Substitutions in a nanobody designed against small archaeal modifier protein 1

Target, small archaeal modifier protein 1: MNWKLFADLAELAGDKHVSVDVEDGATVEDALEALLADRPALEDRVLEDGELRSQINILRNGTNVLTQEEGLETDLEAGDELALFPPVSGG

Starting nanobody, numbered sequentially along the chain: QWQLVESGGGLVQAGGSLRLSCTASGFLVSEISMGWYRQTAGNEREWVAFILSEGGIVYADSVKGRFTISRDNAKNTVYLQMNSLKPEDTAVYYCAAEDDGKIPPSWGQGTPVTVSS

A model of the two together, with the target as the first chain:
């Protein structure tokens, strides 16, 4: 499963693209957990108190999963591309 | 080699509109995720909008409903339509090519926008 990291997330991760392993039937949440485990420096920009920050955007193949699909419970398929966008100002 | 040229900035009153243009050479805007950033004096550059190579669009919360990103593949150009401008939108605006593998991305020289109250 491939993550594209935008804005300062790429700087924190040291890469614009991060591949993570997930099992068949995995959800966006599973892929996000794998990403944060692989790149822990991203956690504070993505989570607050263990929950997804409200200004995070996640796209699956160009579709915003949080507004147009099932959010973190959206099912993933082989060949899916995920994109992660941080809050603009985390203050 | 990839080049980006921003234009369309200027002085505008609050509530007004501007359209920024970003013309690319060396690559096709239809194949690359493109973005707009802005920077105020003394602050880091912040993202404003992205249009992904597969067509997805994302806006920063502060500009949702006021700004629209688009591209014209025939002109190899990306636009940022800025409506209902506020003084806090005053910044230098930069176009960026996100899929070039570089951190930070490739971007142009910037186009300044000033919104007066």
């Amino acid at each position: 499963m491939n993550w594209k990291l935008f804005a300062d997330l790429a700087e924190l991760a040291g890469d614009k693209h991060v591949s993570v392993d997930v099992e068949d039937g995995a959800t966006v949440e599973d892929a996000l957990e794998a990403l944060l485990a692989d790149r822990p420096a991203l956690e504070d920009r993505v989570l607050e108190d263990g929950e997804l920050r409200s200004q995070i955007n996640i796209l699956r193949n160009g579709t915003n999963v949080l507004t147009q699909e099932e959010g973190l419970e959206t099912d993933l398929e082989a060949g899916d591309e995920l994109a992660l966008f941080p809050p603009v100002s985390g203050g | 080699q990839w080049q980006l040229v921003e234009s369309g900035g200027g002085l505008v009153q609050a509530g007004g509109s501007l359209r920024l243009s970003c013309t690319a050479s060396g690559f096709l805007v239809s194949e690359i995720s493109m973005g707009w950033y802005r920077q105020t004096a003394g602050n880091e550059r912040e993202w404003v909008a992205f249009i992904l190579s597969e067509g997805g669009i994302v806006y920063a919360d502060s500009v949702k409903g006021r700004f629209t990103i688009s591209r014209d593949n025939a002109k190899n150009t990306v636009y940022l339509q800025m409506n209902s401008l506020k003084p806090e939108d005053t910044a230098v605006y930069y176009c960026a090519a996100e899929d070039d593998g570089k951190i930070p991305p490739s971007w142009g020289q910037g186009t300044p926008v000033t919104v007066s109250s």

All structures and outcomes below are computational predictions, and none has been confirmed by experiment.

1. Binding is evaluated for Gly56Thr, in the binder's CDR2, where glycine only grazes target Leu59 and Gly62. The substitution greatly hurts predicted binding. Thr56 packs against target Gly62 and hydrogen-bonds to its backbone, but binder Glu54 loses its salt bridge to target Lys4. The added side chain may displace the loop.

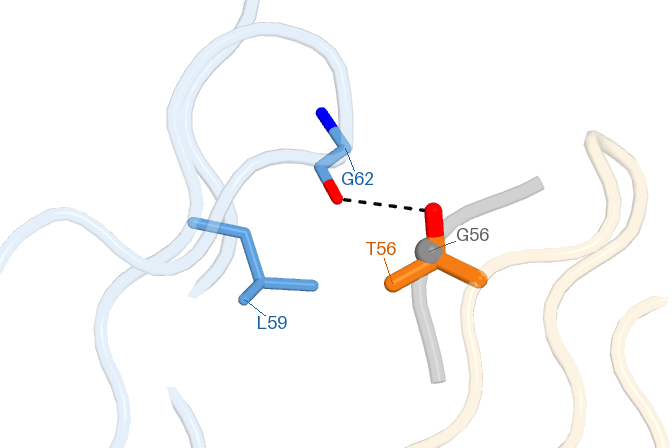
Gly56Thr beside target Leu59 and Gly62, with the old residue in gray, the new in orange and target residues in blue. Each close-up shows one of several predicted models, with close polar atoms joined by dashes; a bond that most other predictions lack is treated as absent in the text.

2. Leu52Phe/Ser53Val alters a CDR2 leucine resting on target Phe6, Leu59 and Phe85 and a serine brushing target Lys4. Of incumbent and variant, the better predicted binder is by far the incumbent. The variant cannot be placed reliably on the target, so contacts offer no explanation.

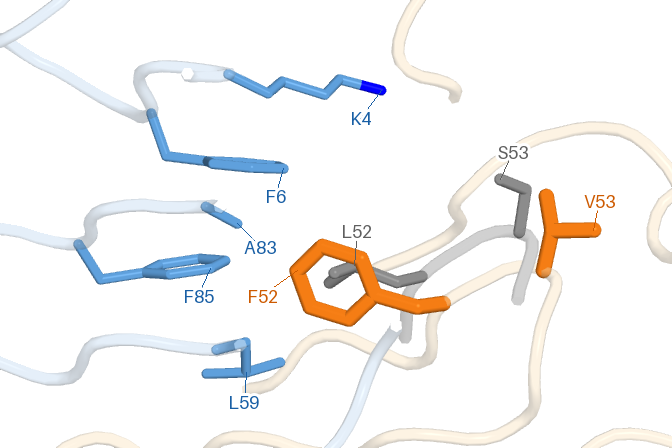
Leu52Phe/Ser53Val with target Lys4, Phe6, Leu59 and Phe85.

3. Val58Met lengthens a CDR2 side chain lying against target Asn57 and Phe85. Upon this substitution, the complex is predicted to form less readily. Met58 keeps both contacts and adds target Leu59, so the cost may lie in ordering a more flexible side chain.

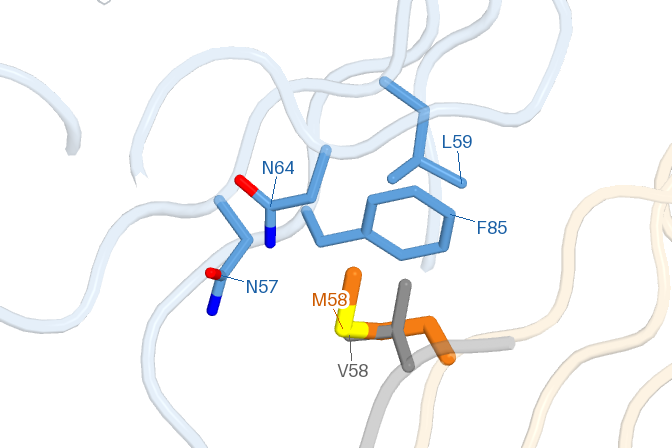
Val58Met with target Asn57, Leu59 and Phe85.

4. Ala97Gly trims a CDR3 residue in marginal contact with target Lys16. Carrying it, the binder is impaired in predicted binding relative to the incumbent. Gly97 makes no steady contact, binder Asp100 and Lys102 lose their bonds to target Lys16, and binder Ile103 leaves target Ala10. Alanine probably helps hold the loop in shape.

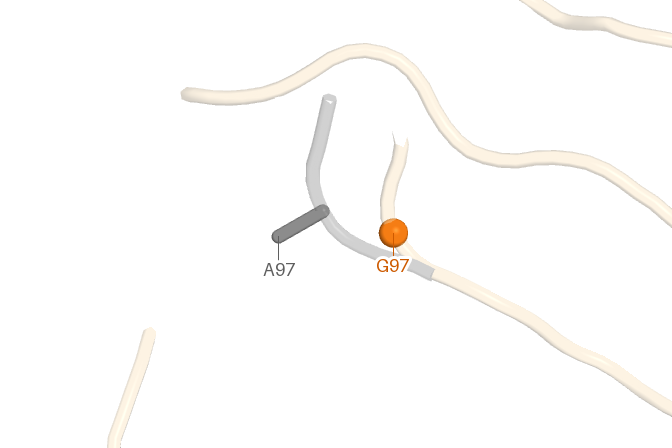
Ala97Gly, with no target residue near enough to draw.

5. Glu54Asn replaces the CDR2 glutamate that forms a salt bridge with target Lys4. Owing to this substitution, the modelled complex strengthens, and the variant becomes the incumbent. Asn54 hydrogen-bonds to target Glu81. A neutral amide plausibly suits this acidic neighbour well enough to outweigh the lost salt bridge.

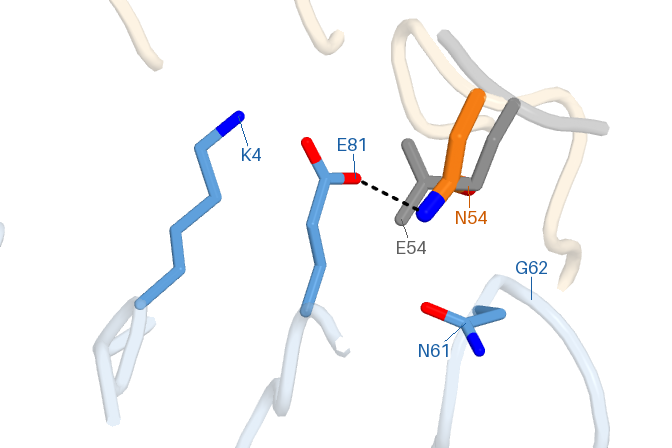
Glu54Asn with target Lys4, Asn61, Gly62 and Glu81.

6. Binding is evaluated for Ser33Val/Val58Tyr. Ser33, in CDR1, hydrogen-bonds to target Lys4 and touches Phe6, while Val58 meets target Asn57 and Phe85. The pair severely hurts predicted binding. No dependable binding geometry emerges; lost polarity at 33 or excess bulk at 58 could be responsible.

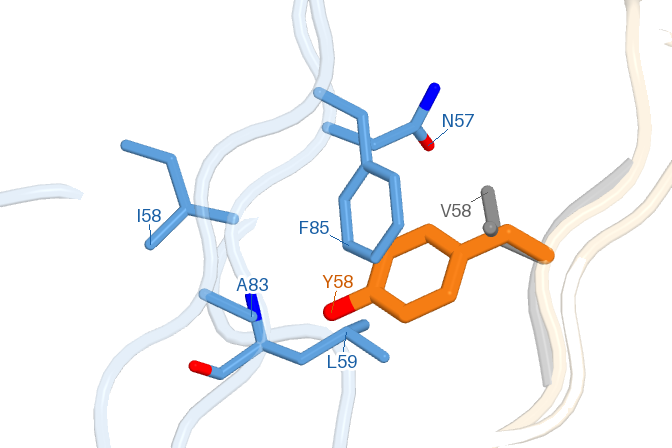
Val58Tyr, with the variant laid onto the earlier design's pose, near target Asn57, Leu59 and Phe85.

7. Ser53Tyr/Ile103Tyr changes the serine near target Lys4 and a CDR3 isoleucine seated against target Ala10, Glu11, Asp15 and Lys16. Of the two designs, the incumbent is expected to bind much better. Tyr53 hydrogen-bonds to target Glu81 in place of binder Asn54, Tyr103 lies on target Ala7, Asp8 and Glu11, and binder Lys102 loses its backbone bond to target Lys16. Either ring might disturb its loop.

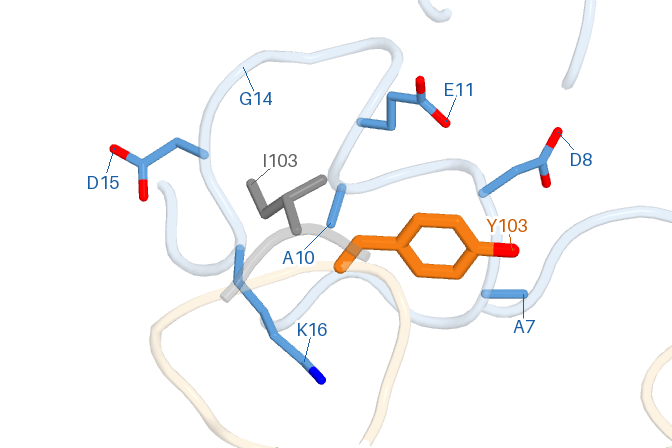
Ile103Tyr with target Ala7, Asp8, Ala10, Glu11 and Lys16.

8. Ile103Trp changes only that isoleucine, which spans the target's helix and the following loop. Upon substitution, the modelled complex forms less readily. Trp103 contacts target Ala7, Ala10 and Glu11 but not Asp15 or Lys16, and binder Lys102 again loses its backbone bond. A large ring seems to draw CDR3 away from the target loop.

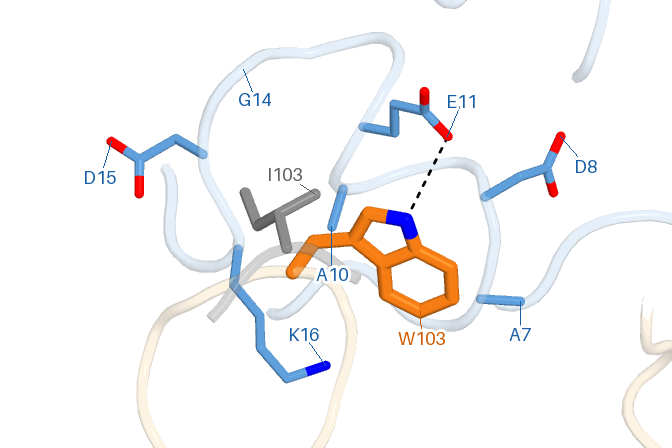
Ile103Trp with target Ala7, Ala10, Glu11, Asp15 and Lys16.

9. Asn54Tyr/Ile103Asn replaces the amide bonded to target Glu81 and the isoleucine on the target helix. Carrying both, the binder is greatly impaired in predicted binding. Tyr54 merely skims target Asn61 and Glu81, while Asn103 trades its packing for a backbone hydrogen bond to target Lys16. Both losses may contribute.

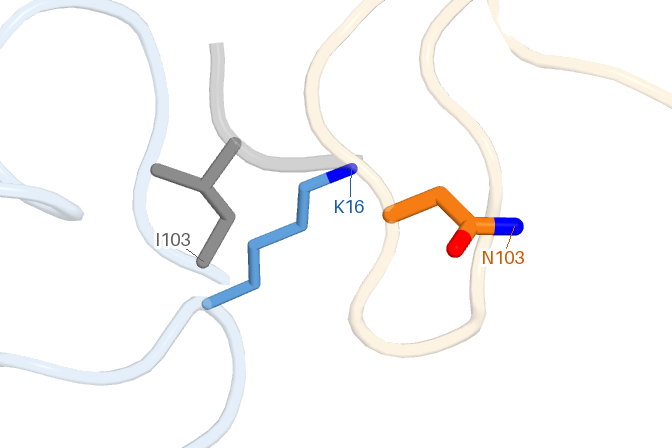
Ile103Asn near target Lys16, with the old binder laid onto the new pose.

10. Gly56Ala/Ile103Val enlarges the glycine near target Leu59 and Gly62 and shortens the isoleucine on target Ala10, Glu11, Asp15 and Lys16. Owing to the pair, the computed complex weakens sharply. Ala56 presses on target Gly62, Val103 no longer reaches target Asp15, and binder Asn54 loses its hydrogen bond. Gly56Thr makes position 56 a suspect, but the effects are not separated.

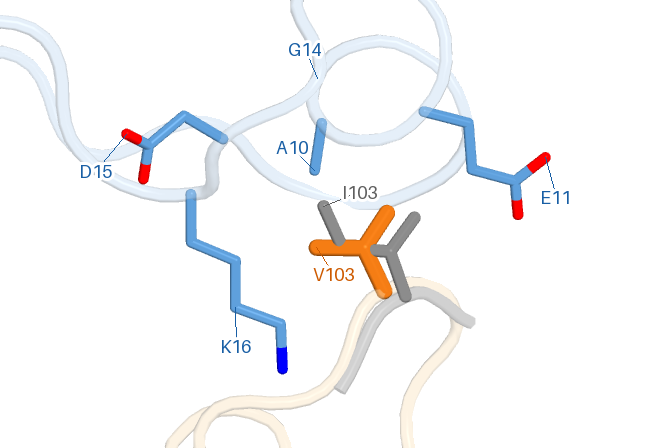
Ile103Val with target Ala10, Glu11, Asp15 and Lys16.

11. Binding is evaluated for Gly101Asn/Pro104Glu in CDR3, where the glycine grazes target Lys16 and the proline has no steady partner. The pair helps predicted binding and is carried forward. Asn101 makes no lasting contact, and Glu104 sits near the like-charged target Glu11. Binder Trp47 gains target Phe85, while binder Ile103 loses target Lys16. These contacts do not readily explain the gain.

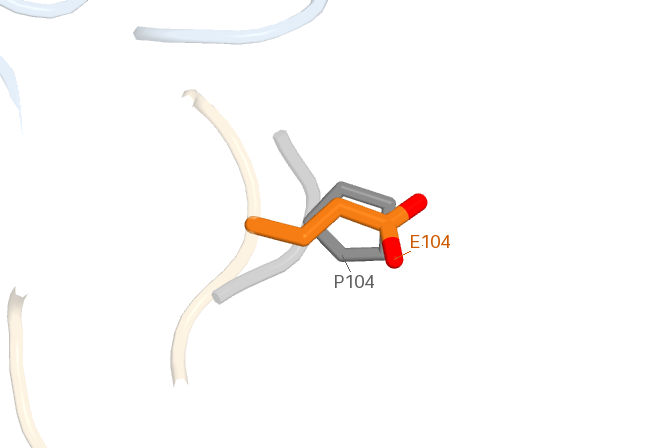
Pro104Glu, with no target residue near enough to draw.

12. Asn54Asp turns the amide bonded to target Glu81 into a carboxylate. Of incumbent and variant, the better predicted binder is the incumbent. Asp54 hydrogen-bonds to the backbone of target Gly62 instead. Both acids tried here trail asparagine, consistent with repulsion from target Glu81.

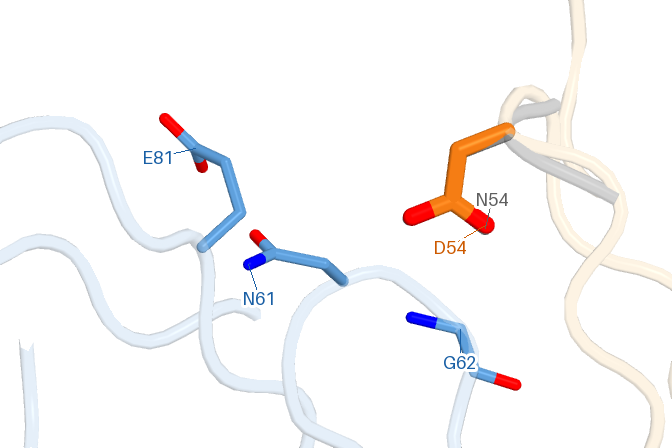
Asn54Asp with target Asn61, Gly62 and Glu81.

13. Asp100Tyr replaces a CDR3 aspartate that, in the incumbent, forms a salt bridge with target Lys4 and a hydrogen bond with target His17. Upon substitution, the complex is expected to form less readily. Tyr100 only packs against His17, which apparently does not compensate for the lost polar contacts or the added bulk.

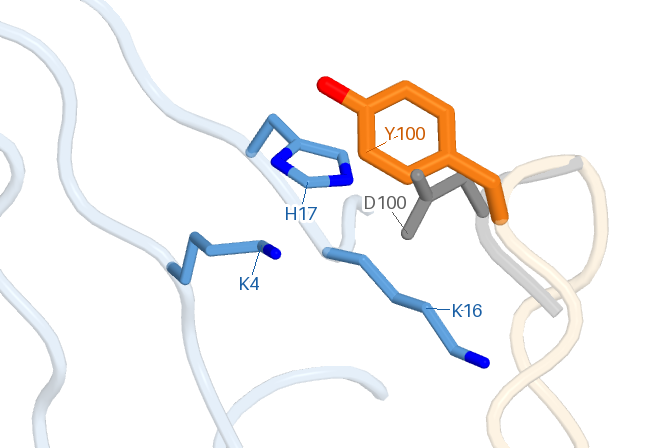
Asp100Tyr with target Lys4, Lys16 and His17.

14. Leu52Glu/Gly56Ala alters the leucine on target Phe6 and Phe85 and the glycine near target Gly62. Carrying both, the binder is strongly impaired in modelled binding. Glu52 retains only Phe6, Ala56 meets Gly62, and binder Asn54 loses its hydrogen bond. A charge on the aromatic patch and crowding at 56 are both plausible causes.

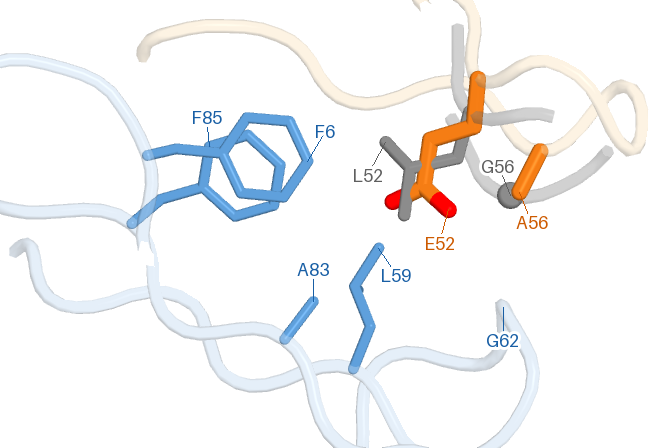
Leu52Glu/Gly56Ala with target Phe6, Leu59, Gly62 and Phe85.

15. Ser33Asp adds a charge to the CDR1 residue resting on target Phe6. Owing to this substitution, the predicted complex strengthens, and the variant becomes the incumbent. Asp33 keeps that contact and forms a salt bridge with target Lys4, the likely source of the gain.

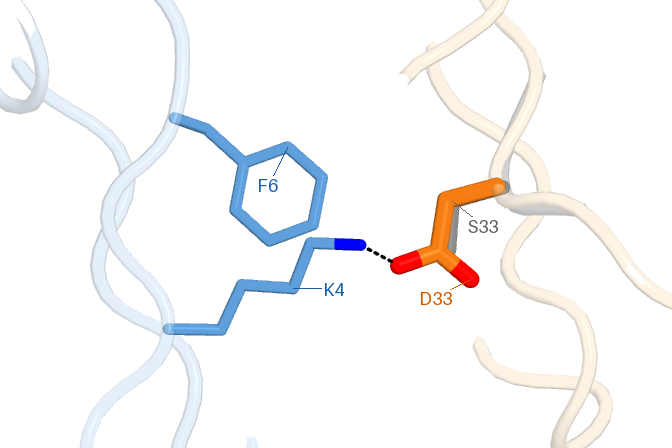
Ser33Asp with target Lys4 and Phe6.

16. Binding is evaluated for Lys102Glu, a charge reversal at the CDR3 residue joined to target Lys16 by a backbone hydrogen bond. It neither helps nor hurts predicted binding appreciably, and the incumbent stays. Glu102 keeps the bond, presumably because it does not depend on the side chain.

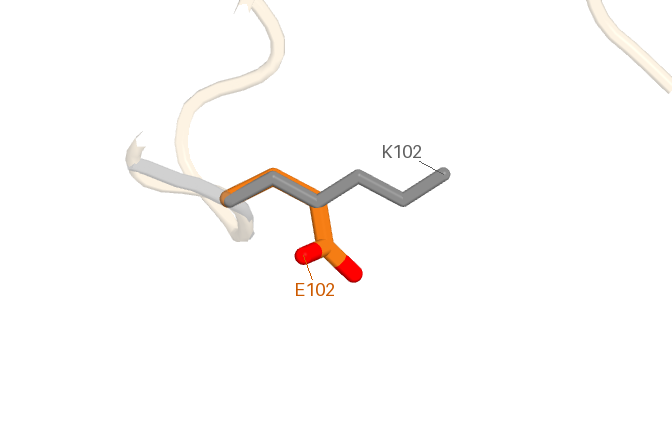
Lys102Glu, with no target residue near enough to draw.

17. Lys102Tyr puts a ring on the same backbone partner of target Lys16. Of incumbent and variant, neither is clearly the better predicted binder, and lysine is retained. The bond persists and binder Ile103 gains target Gly14, again suggesting that the side chain at 102 matters little.

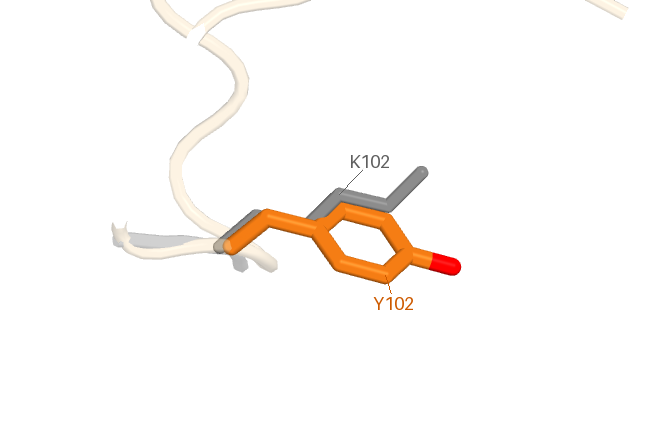
Lys102Tyr, with no target residue near enough to draw.

18. Gly56Asn places an amide where glycine skims target Leu59 and Gly62. Upon substitution, the modelled complex forms far less readily. Asn56 lies against Gly62 and binder Val58 gains Leu59, but binder Trp47, Leu52 and Asn54 lose target Ala7, Phe85 and Glu81, respectively. A side chain here appears to shift the wider interface.

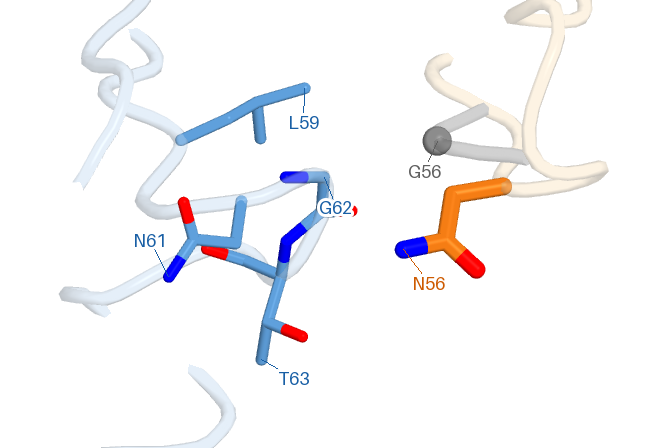
Gly56Asn with target Leu59, Asn61, Gly62 and Thr63.

19. Asp100Ile replaces the CDR3 aspartate paired with target Lys4. Carrying it, the binder is essentially unchanged in predicted binding, and the incumbent stays. Ile100 rests on target His17, binder Ile103 gains target Gly14, and binder Trp47 loses target Ala7. Binder Asp33, absent when Asp100Tyr was tried, may make this salt bridge dispensable, or isoleucine may simply fit better than tyrosine.

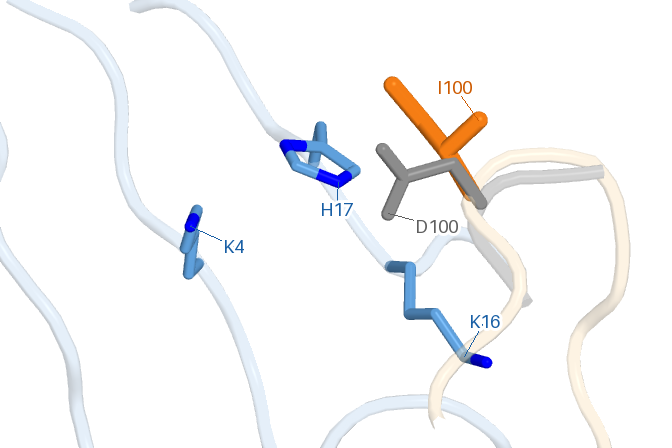
Asp100Ile with target Lys4, Lys16 and His17.

The best design overall carries Ser33Asp/Glu54Asn/Gly101Asn/Pro104Glu and is predicted, with a confidently modelled interface, to bind far better than the start.

Its sequence: QWQLVESGGGLVQAGGSLRLSCTASGFLVSEIDMGWYRQTAGNEREWVAFILSNGGIVYADSVKGRFTISRDNAKNTVYLQMNSLKPEDTAVYYCAAEDDNKIEPSWGQGTPVTVSS

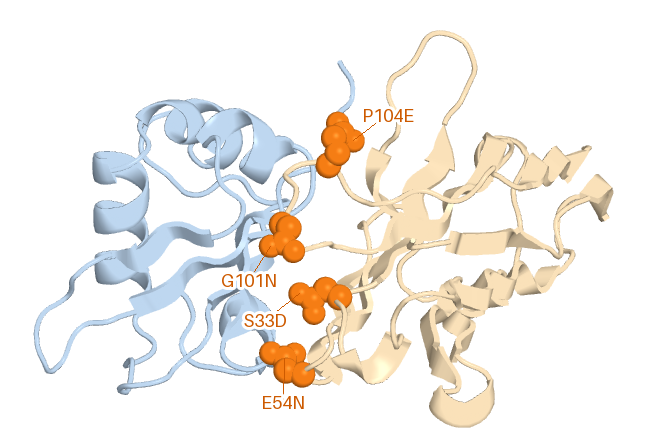
The final complex, with the target in pale blue, the binder in pale orange and side chains that differ from the start as orange spheres.

The predictions favor a hydrophobic binder surface over target Phe6 and Phe85, supplied by Trp47, Phe50, Leu52 and a compact Val58. Binder framework residues Glu46 and Trp47 cover target Val88, and Trp47 also hydrogen-bonds to the backbone of target Pro86. Around this core, they favor aspartate at binder position 33 for target Lys4, a neutral amide at 54 for target Glu81, and isoleucine at 103 against the target helix. Binder Glu98 forms a salt bridge with target Lys16, supported by backbone bonds from positions 99 and 102. Binder Asn101 and Glu104 are favored as a pair, while 102 tolerates varied side chains and 100 accepts aspartate or isoleucine with Asp33 present.

The predictions disfavor acids at binder position 54, methionine at 58, tyrosine at 100 and large rings at 103. They also favor keeping Ala97 and especially Gly56: although both hardly contact the target, every variant that replaces either is predicted to bind less well.